# A Helical Minibinder on a Phage-Defence Protein, Change by Change

## The starting design and how it sits

The target is a putative phage abortive infection protein from Coprobacter, and the sequence may cover only one of its domains. The binder is a minibinder of 86 residues. Every structure and outcome below is computed, not measured, so whether any of these designs really binds is unknown.

Target sequence: MVFYGGHQSKSGYYFRHIYRTIKYIDECPYLDFQQKKSYAKMYRAQLTTYEQALFFFNSMSSLGKPWREKKENKKYLIEKYELIKNIPPRFLGEIDVKDFYSEMEYKF

Starting design: MSEEEAREFVRKAAEEASNRLVRRARKAVEEGGDPLEVFEELMESLTEDMVEMVEEYNLNEDQAAIQMSTYAKGLKKFYEAAKAAQ

This is the structural model for those sequences.
């Protein structure tokens, strides 16, 4: 199993890099939304299933607060760009990531 | 160690770590901690522990999946308890 660097300081850096990349795409004034989704999809395709699952955990952690930033339209970047949709059913046992993440949107 | 023995080792190690972290989080809420802040800290601790276990034991993908599902069970228990307390 490969997880770049392997220490908390390195994993924190890795997750911040993901955030900055997606944020850069989202805020680019020269792309329409379909172009933004296409770039985000290409980026997502480079993540393994394990990396996507760890990303889910990070997005809910104290380090992941920027992912949970609320704007007027109330759509999280993770949902907007479908960043964790490829986690297989049952990869996290009985937890469906979409159900849990949706609950965070409405319950915290 | 056979494949099945390795899976059981990972499951037990993940259960022990998850139970310890979840118990600590439950105690923090009982002592007046803000449930959202405690949940965020628990998620951070679980993430750190998962990465450390993969590196320490050189887990393959199947073993990492067992670890992940075990940690997710503990997380669900905490989340439901914290939600009920609100």
């Amino acid at each position: 199993m490969v997880f770049y660097g392997g220490h908390q300081s390195k994993s924190g850096y890795y997750f911040r890099h993901i955030y900055r990349t997606i944020k850069y795409i989202d805020e680019c004034p020269y792309l329409d939304f379909q172009q933004k989704k296409s770039y985000a999809k290409m980026y997502r395709a480079q993540l393994t299933t394990y990396e996507q699952a760890l990303f889910f955990f990070n997005s809910m952690s104290s380090l992941g607060k920027p992912w949970r930033e609320k704007k007027e339209n109330k759509k999280y970047l993770i949902e907007k760009y479908e960043l964790i949709k490829n986690i297989p059913p049952r990869f996290l046992g009985e937890i469906d990531v979409k159900d849990f993440y949706s609950e965070m949107e409405y319950k915290f | 160690m056979s494949e099945e023995e390795a899976r059981e080792f990972v499951r037990k190690a993940a259960e022990e770590a998850s139970n310890r972290l979840v118990r600590r989080a439950r105690k923090a809420v009982e002592e007046g901690g803000d449930p959202l802040e405690v949940f965020e800290e628990l998620m951070e601790s679980l993430t750190e522990d998962m990465v450390e276990m993969v590196e320490e034991y050189n887990l393959n993908e199947d073993q990492a999946a067992i670890q992940m599902s075990t940690y997710a069970k503990g997380l669900k228990k905490f989340y439901e308890a914290a939600k009920a307390a609100q």

Helices 2 and 3 of the binder carry nearly all the contacts. Its M43, M50 and M68 meet the target's F57, and M68 also reaches the target's Y50, A53, L54, F91 and L92. Polar contacts join in: the binder's E40 forms salt bridges with the target's K65 and R68, E44 hydrogen-bonds to the target's S62, and Y79 hydrogen-bonds to the target's E103.

Each step alters the working design, meaning the best one so far. "Scores" always refers to predicted binding, and only a design that scores above the working design replaces it.

## A64Y + K76R

Q: Both residues are on the binder's helix 3. A64 packs against the target's Y50, and K76 against the target's I95. What follows when A64 becomes a large aromatic and K76 a different positive residue?

A: The pair scores far below the working design, which stays unchanged. The model finds no clear placement, so there are no new contacts to read. The bulk of Y64 is a plausible cause, but the two changes are not separated.

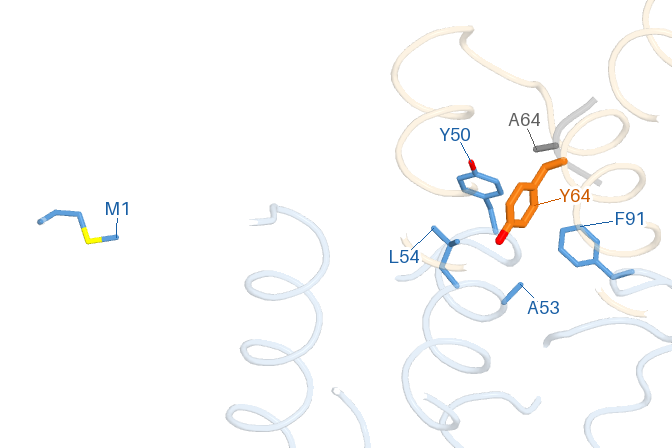
Close-up of A64Y on the binder, with the old side chain in gray, the new one in orange, and the target's M1, Y50, A53, L54 and F91 in blue. Each close-up shows one of several predicted models, with close polar atoms joined by dashes; a bond that most other predictions lack is treated as absent in the text.

## M68L

Q: M68, on helix 3, touches six target residues: Y50, A53, L54, F57, F91 and L92. Can leucine, also greasy but shorter, take over?

A: The variant scores below the working design, and M68 stays. No reliable pose comes out of the prediction. Leucine's shorter reach may leave part of this wide greasy surface uncovered.

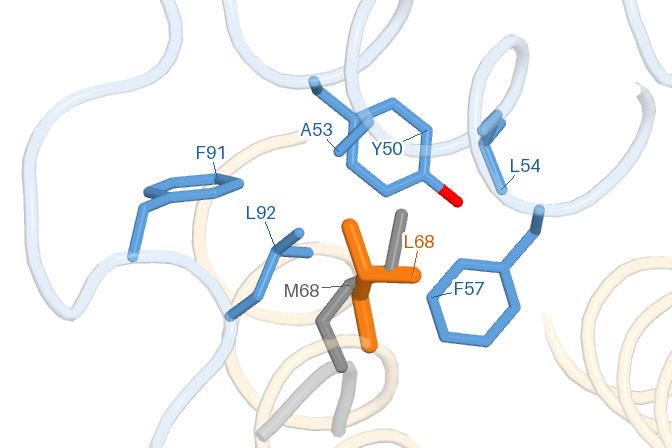
Close-up of M68L on the binder, with the target's Y50, A53, L54, F57, F91 and L92.

## S69I

Q: Next door on helix 3, S69 packs against the target's L92. Does a bigger, greasier isoleucine do more there?

A: It scores below the working design, so S69 is kept. The variant has no dependable placement, and its contacts cannot explain the result. Added bulk is one possible cause.

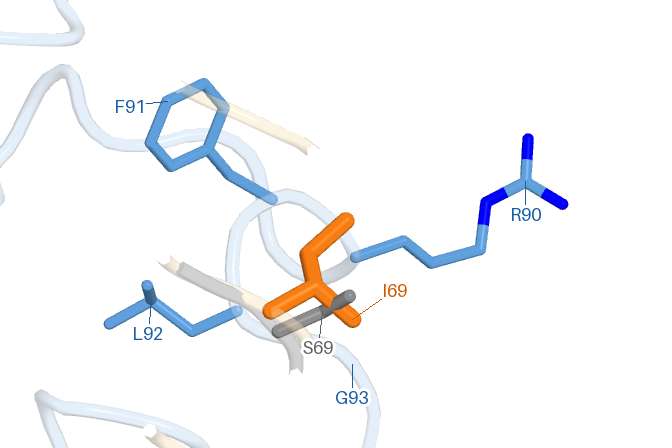
Close-up of S69I on the binder, with the target's R90, F91, L92 and G93.

## V51N

Q: V51, on helix 2, packs against the target's F3 and L54. What does a polar asparagine do between two greasy partners?

A: This one lands far below the working design's score, and V51 remains. The model cannot settle the complex. A polar side chain is probably a poor match for F3 and L54.

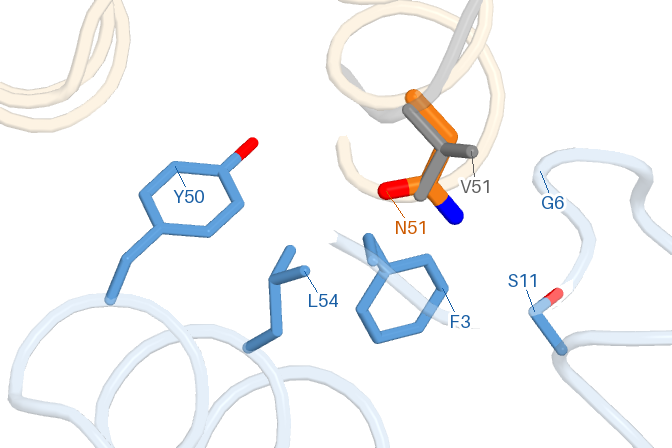
Close-up of V51N on the binder, laid onto the earlier design's pose, with the target's F3, G6, S11, Y50 and L54.

## A64N

Q: Back at A64, beside the target's Y50, the new residue is now asparagine: polar, and much smaller than tyrosine. How does it fare alone?

A: It scores below the working design, and A64 stays. Again no firm pose emerges. Like tyrosine, asparagine is larger than alanine, so limited room is a reasonable guess.

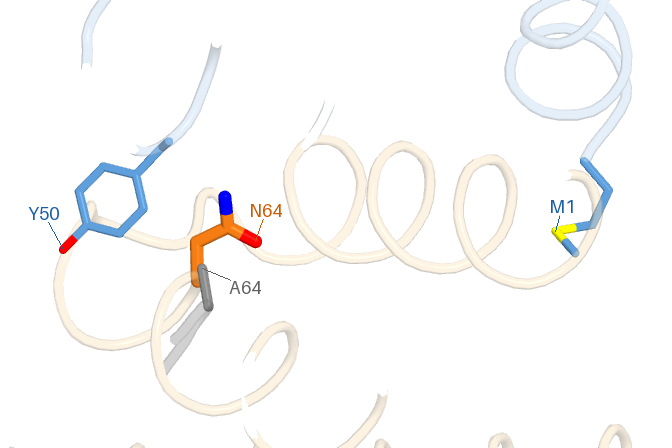
Close-up of A64N on the binder, with the target's M1 and Y50.

## E44D + Y79F

Q: E44, on helix 2, hydrogen-bonds to the target's S62 and packs on its L63. Y79, on helix 3, hydrogen-bonds to the target's E103 and packs on E103 and F108. What if the acid is shortened and the tyrosine loses its hydroxyl?

A: The pair scores level with the working design, and neither change is carried forward. D44 now hydrogen-bonds to the target's S61 and S62, while F79 packs on the target's F100 and F108 but has no hydrogen bond to E103. A gain and a loss may be cancelling out.

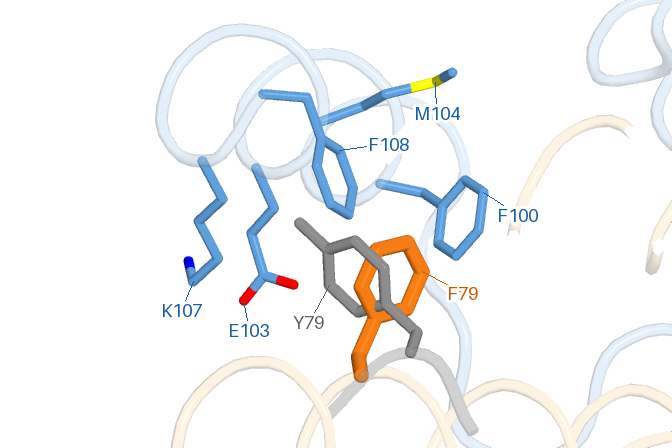
Close-up of Y79F on the binder, with the target's F100, E103, M104, K107 and F108.

## E44D

Q: Here the shorter acid goes in alone, and Y79 stays. E44 starts from the same contacts with the target's S62 and L63. What does this change do by itself?

A: It scores above the working design and becomes part of it. D44 hydrogen-bonds to the target's S61 and S62 and to the backbone of S62 and L63. A shorter acid seems to suit this polar patch. Since the previous step differs only by Y79F, that change probably cost what E44D gained.

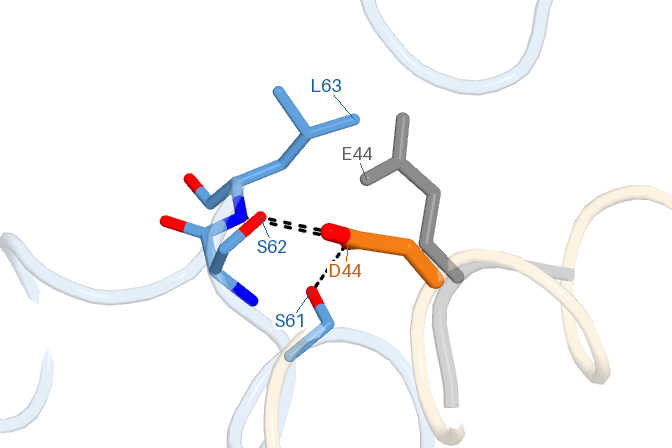
Close-up of E44D on the binder, with the target's S61, S62 and L63.

## E40D

Q: E40, on helix 2, forms salt bridges with the target's K65 and R68, packs on S61 and S62 as well, and shares a backbone-to-backbone hydrogen bond with S62. Does the same shortening work here?

A: It scores far below the working design, which keeps E40. No clear pose is predicted. Aspartate has the same charge, so its shorter reach towards K65 and R68 is the likelier problem.

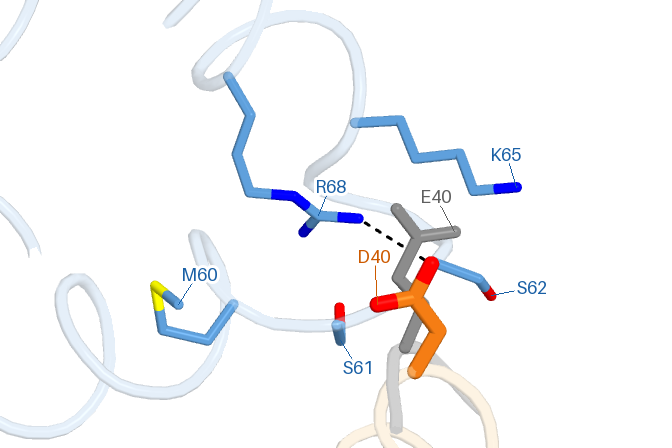
Close-up of E40D on the binder, with the target's M60, S61, S62, K65 and R68.

## E40A + A65G

Q: Now E40 loses its charge altogether, and A65 on helix 3, which packs on the target's R90 and F91, shrinks to glycine. What remains of the interface?

A: The pair scores below the working design, and neither change is kept. A40 still packs on the target's S61 and S62 and keeps the backbone bond to S62, but both salt bridges are gone. G65 has only a faint contact with F91. Lost charge pairing may contribute, though the shares are not separated.

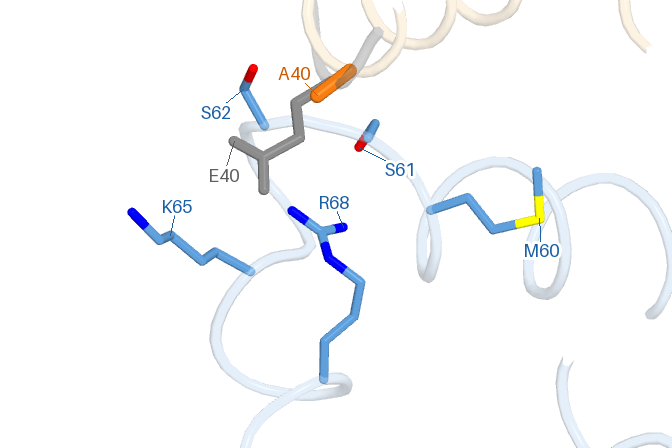
Close-up of E40A on the binder, with the target's M60, S61, S62, K65 and R68.

## D44N + Y79E

Q: D44 hydrogen-bonds to the target's S61 and S62 and to the backbone of S62 and L63. Y79 now packs on the target's M104 and F108. What if D44 loses its charge and Y79 gains one?

A: The score falls far below that of the working design, so D44 and Y79 both stay. The prediction offers no usable pose. A charged residue facing greasy M104 and F108 is a plausible cost, but the pair leaves the blame undivided.

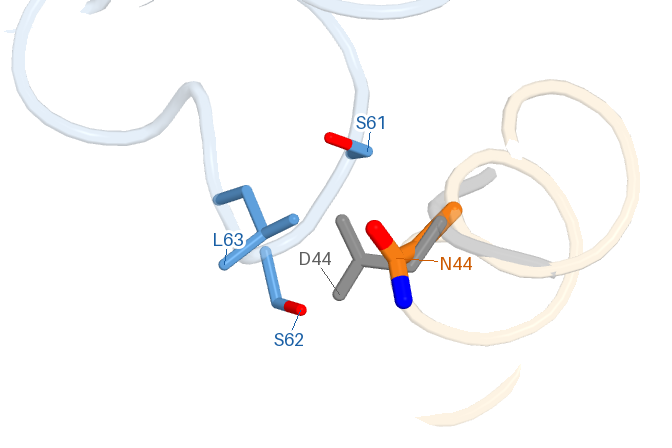
Close-up of D44N on the binder, with the target's S61, S62 and L63.

## E40S + L75M

Q: E40 still has its salt bridges to the target's K65 and R68. L75, on helix 3, only grazes the target's F57. What if E40 becomes a small polar serine and L75 a longer methionine?

A: Together they score far above the working design, and both are carried forward. S40 packs on the target's S61 and F108 and keeps the backbone bond to S62, without salt bridges. M75 packs on the target's F56 and F100. Methionine's longer greasy chain may well help, but neither change can claim the gain alone.

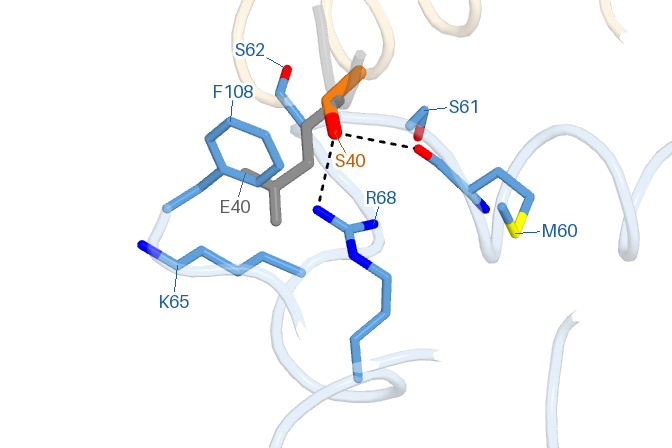
Close-up of E40S on the binder, with the target's M60, S61, S62, K65, R68 and F108.

## M43A + M68L

Q: M43, on helix 2, packs on the target's F57, M60 and S61, and M68 still covers its six target residues. What if both methionines shrink?

A: The pair scores far below the working design, and both methionines stay. A43 keeps only the target's S61, while L68 keeps Y50, F57 and F91 but loses A53, L54 and L92. Reduced greasy contact fits the drop. M68L also scored below on its own, but M43A has no separate test.

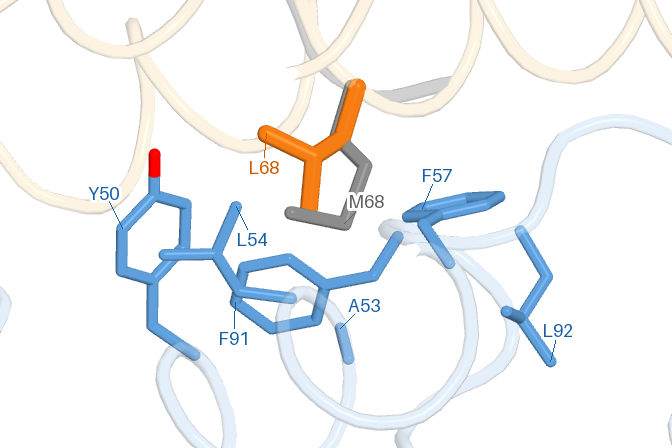
Close-up of M68L on the binder, with the target's Y50, A53, L54, F57, F91 and L92.

## D62Y + S69T

Q: On helix 3, D62 forms a salt bridge with the target's R90, and S69 shares a backbone-to-backbone hydrogen bond with the target's F91. What do a large aromatic and a slightly bulkier polar residue do here?

A: They score far below the working design, and neither is kept. The binder shifts on the target, Y62 and T69 have only marginal contacts with Y50 and F91, and S40 loses its backbone bond to S62. Losing the charge pair with R90 may matter, but the two effects are not separated.

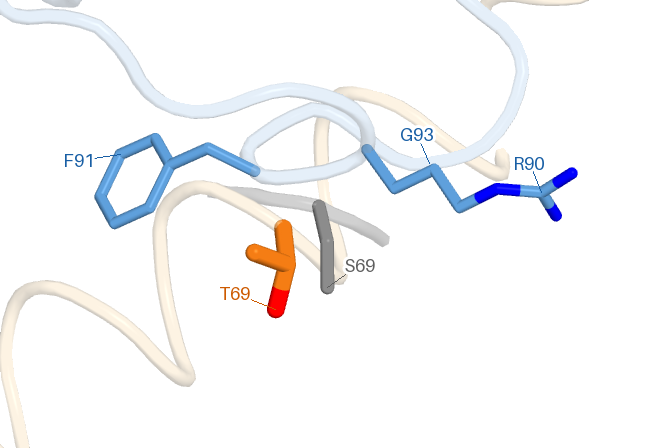
Close-up of S69T on the binder, with the target's R90, F91 and G93.

## S40E + A72S

Q: S40 packs on the target's S61 and F108 and has the backbone bond to S62. A72, on helix 3, packs on the target's F57 and L92. What if glutamate returns at 40 and A72 gains a hydroxyl?

A: The pair scores above the working design, and both changes are carried forward. E40 regains a salt bridge with the target's R68, though not with K65, and keeps the backbone bond to S62. S72 packs only on L92. The restored charge pair is a likely help, but A72S was not tested apart from it.

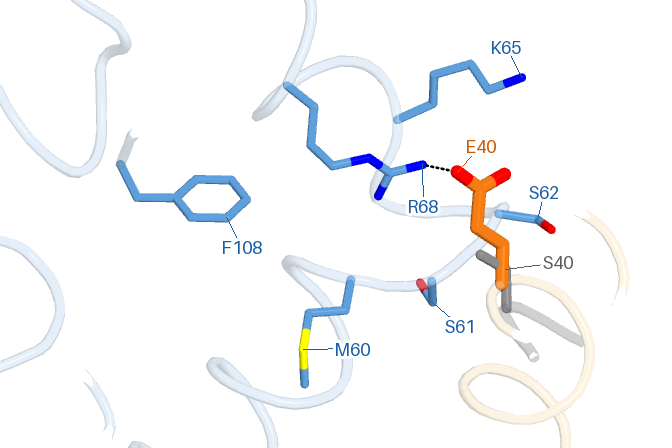
Close-up of S40E on the binder, with the target's M60, S61, S62, K65, R68 and F108.

## E48A + A64F

Q: E48, on helix 2, has a marginal contact with the target's S11, and A64 packs on the target's M1 and Y50. What if E48 is trimmed and A64 becomes a large, purely greasy aromatic?

A: The result scores far below the working design, and neither change is kept. F64 reaches the target's Y50, A53, L54 and F91, yet the binder shifts: F39 loses F100, and Q67 loses its hydrogen bond to Y50. The larger ring probably crowds the site, although E48A came along with it.

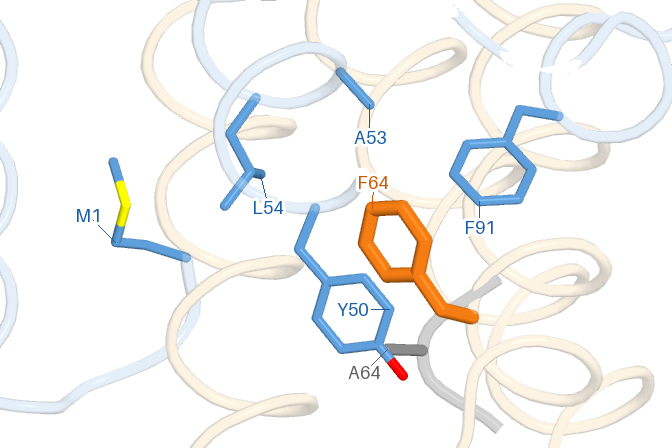
Close-up of A64F on the binder, with the target's M1, Y50, A53, L54 and F91.

## K83L

Q: K83, on helix 3, forms a salt bridge with the target's E103. How much does that charge matter if leucine replaces it?

A: The variant scores about level with the working design, which keeps K83. The salt bridge is gone, and the backbone of L83 hydrogen-bonds to the target's K107. This charge pair seems to add little to the prediction.

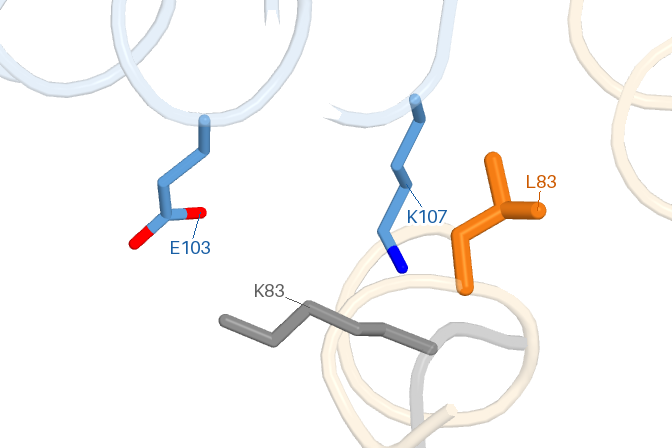
Close-up of K83L on the binder, with the target's E103 and K107.

## M43F + M75W

Q: M43 packs on the target's F57, M60 and S61, and M75 on the target's F57, I95 and F100. Do aromatic rings improve on two flexible methionines?

A: They score far below the working design, and both methionines stay. F43 keeps the same three partners and W75 adds F56, but F39 loses the target's M60 and F100, and D44 loses its hydrogen bond to the backbone of S62. The added bulk may disturb these neighbors, with the shares unresolved.

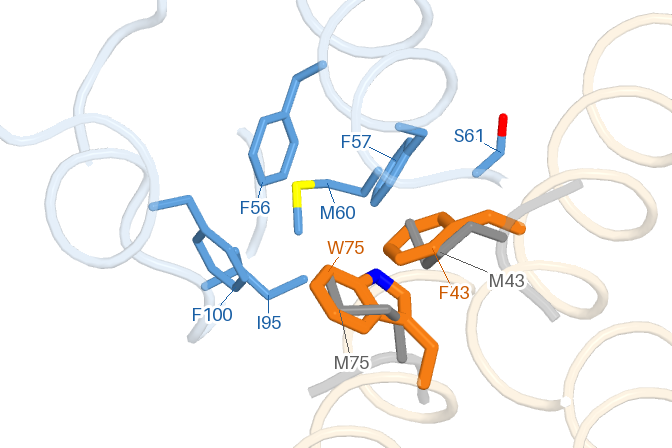
Close-up of M43F and M75W on the binder, with the target's F56, F57, M60, S61, I95 and F100.

## The final design

The best design overall is the starting one with E44D, A72S and L75M. Position 40 is glutamate again, as at the start. It scores far above the starting design.

Final design: MSEEEAREFVRKAAEEASNRLVRRARKAVEEGGDPLEVFEELMDSLTEDMVEMVEEYNLNEDQAAIQMSTYSKGMKKFYEAAKAAQ

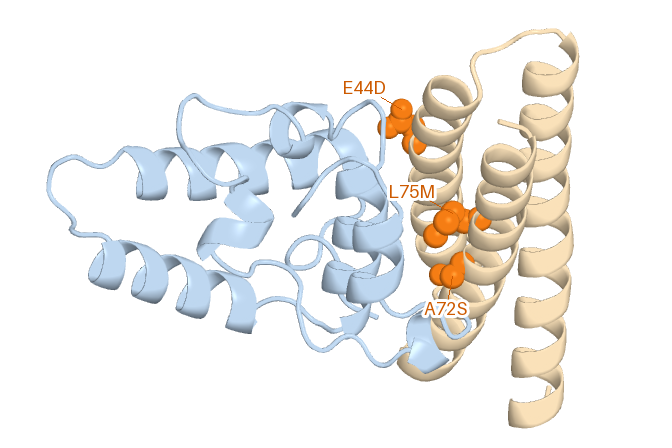
The whole final complex, with the target in pale blue, the binder in pale orange, and the side chains that differ from the start as orange spheres.

## What this target wants from a binder

The predictions favor a greasy core on helices 2 and 3. Facing the target's Y50, L54, F57, F91 and L92, position 68 wants methionine; leucine scored below alone and in a pair. Position 51 wants a greasy side chain against F3 and L54, not a polar one. Methionine also looks best at 43 and 75, but every test there came in a pair.

Next to the target's S61 and S62, position 44 favors aspartate, the clearest single gain. Position 40 favors glutamate, which can pair with R68. Aspartate failed there alone, while serine arrived in a pair that gained, so the charge is helpful rather than proven essential.

Position 64 should stay small: asparagine scored below alone, and tyrosine and phenylalanine did so in pairs. Serine is the safe choice at 69, since isoleucine scored below alone and threonine did in a pair. Tyrosine suits position 79, near F100, E103 and M104; removing its hydroxyl seems to cost something. Position 83 looks tolerant.

What to avoid, then, is extra bulk at 64 and 69, polar groups facing F3 and L54, and the assumption that more contact means better predicted binding. A swap that works at one position, such as glutamate to aspartate at 44, can fail one helical turn away at 40.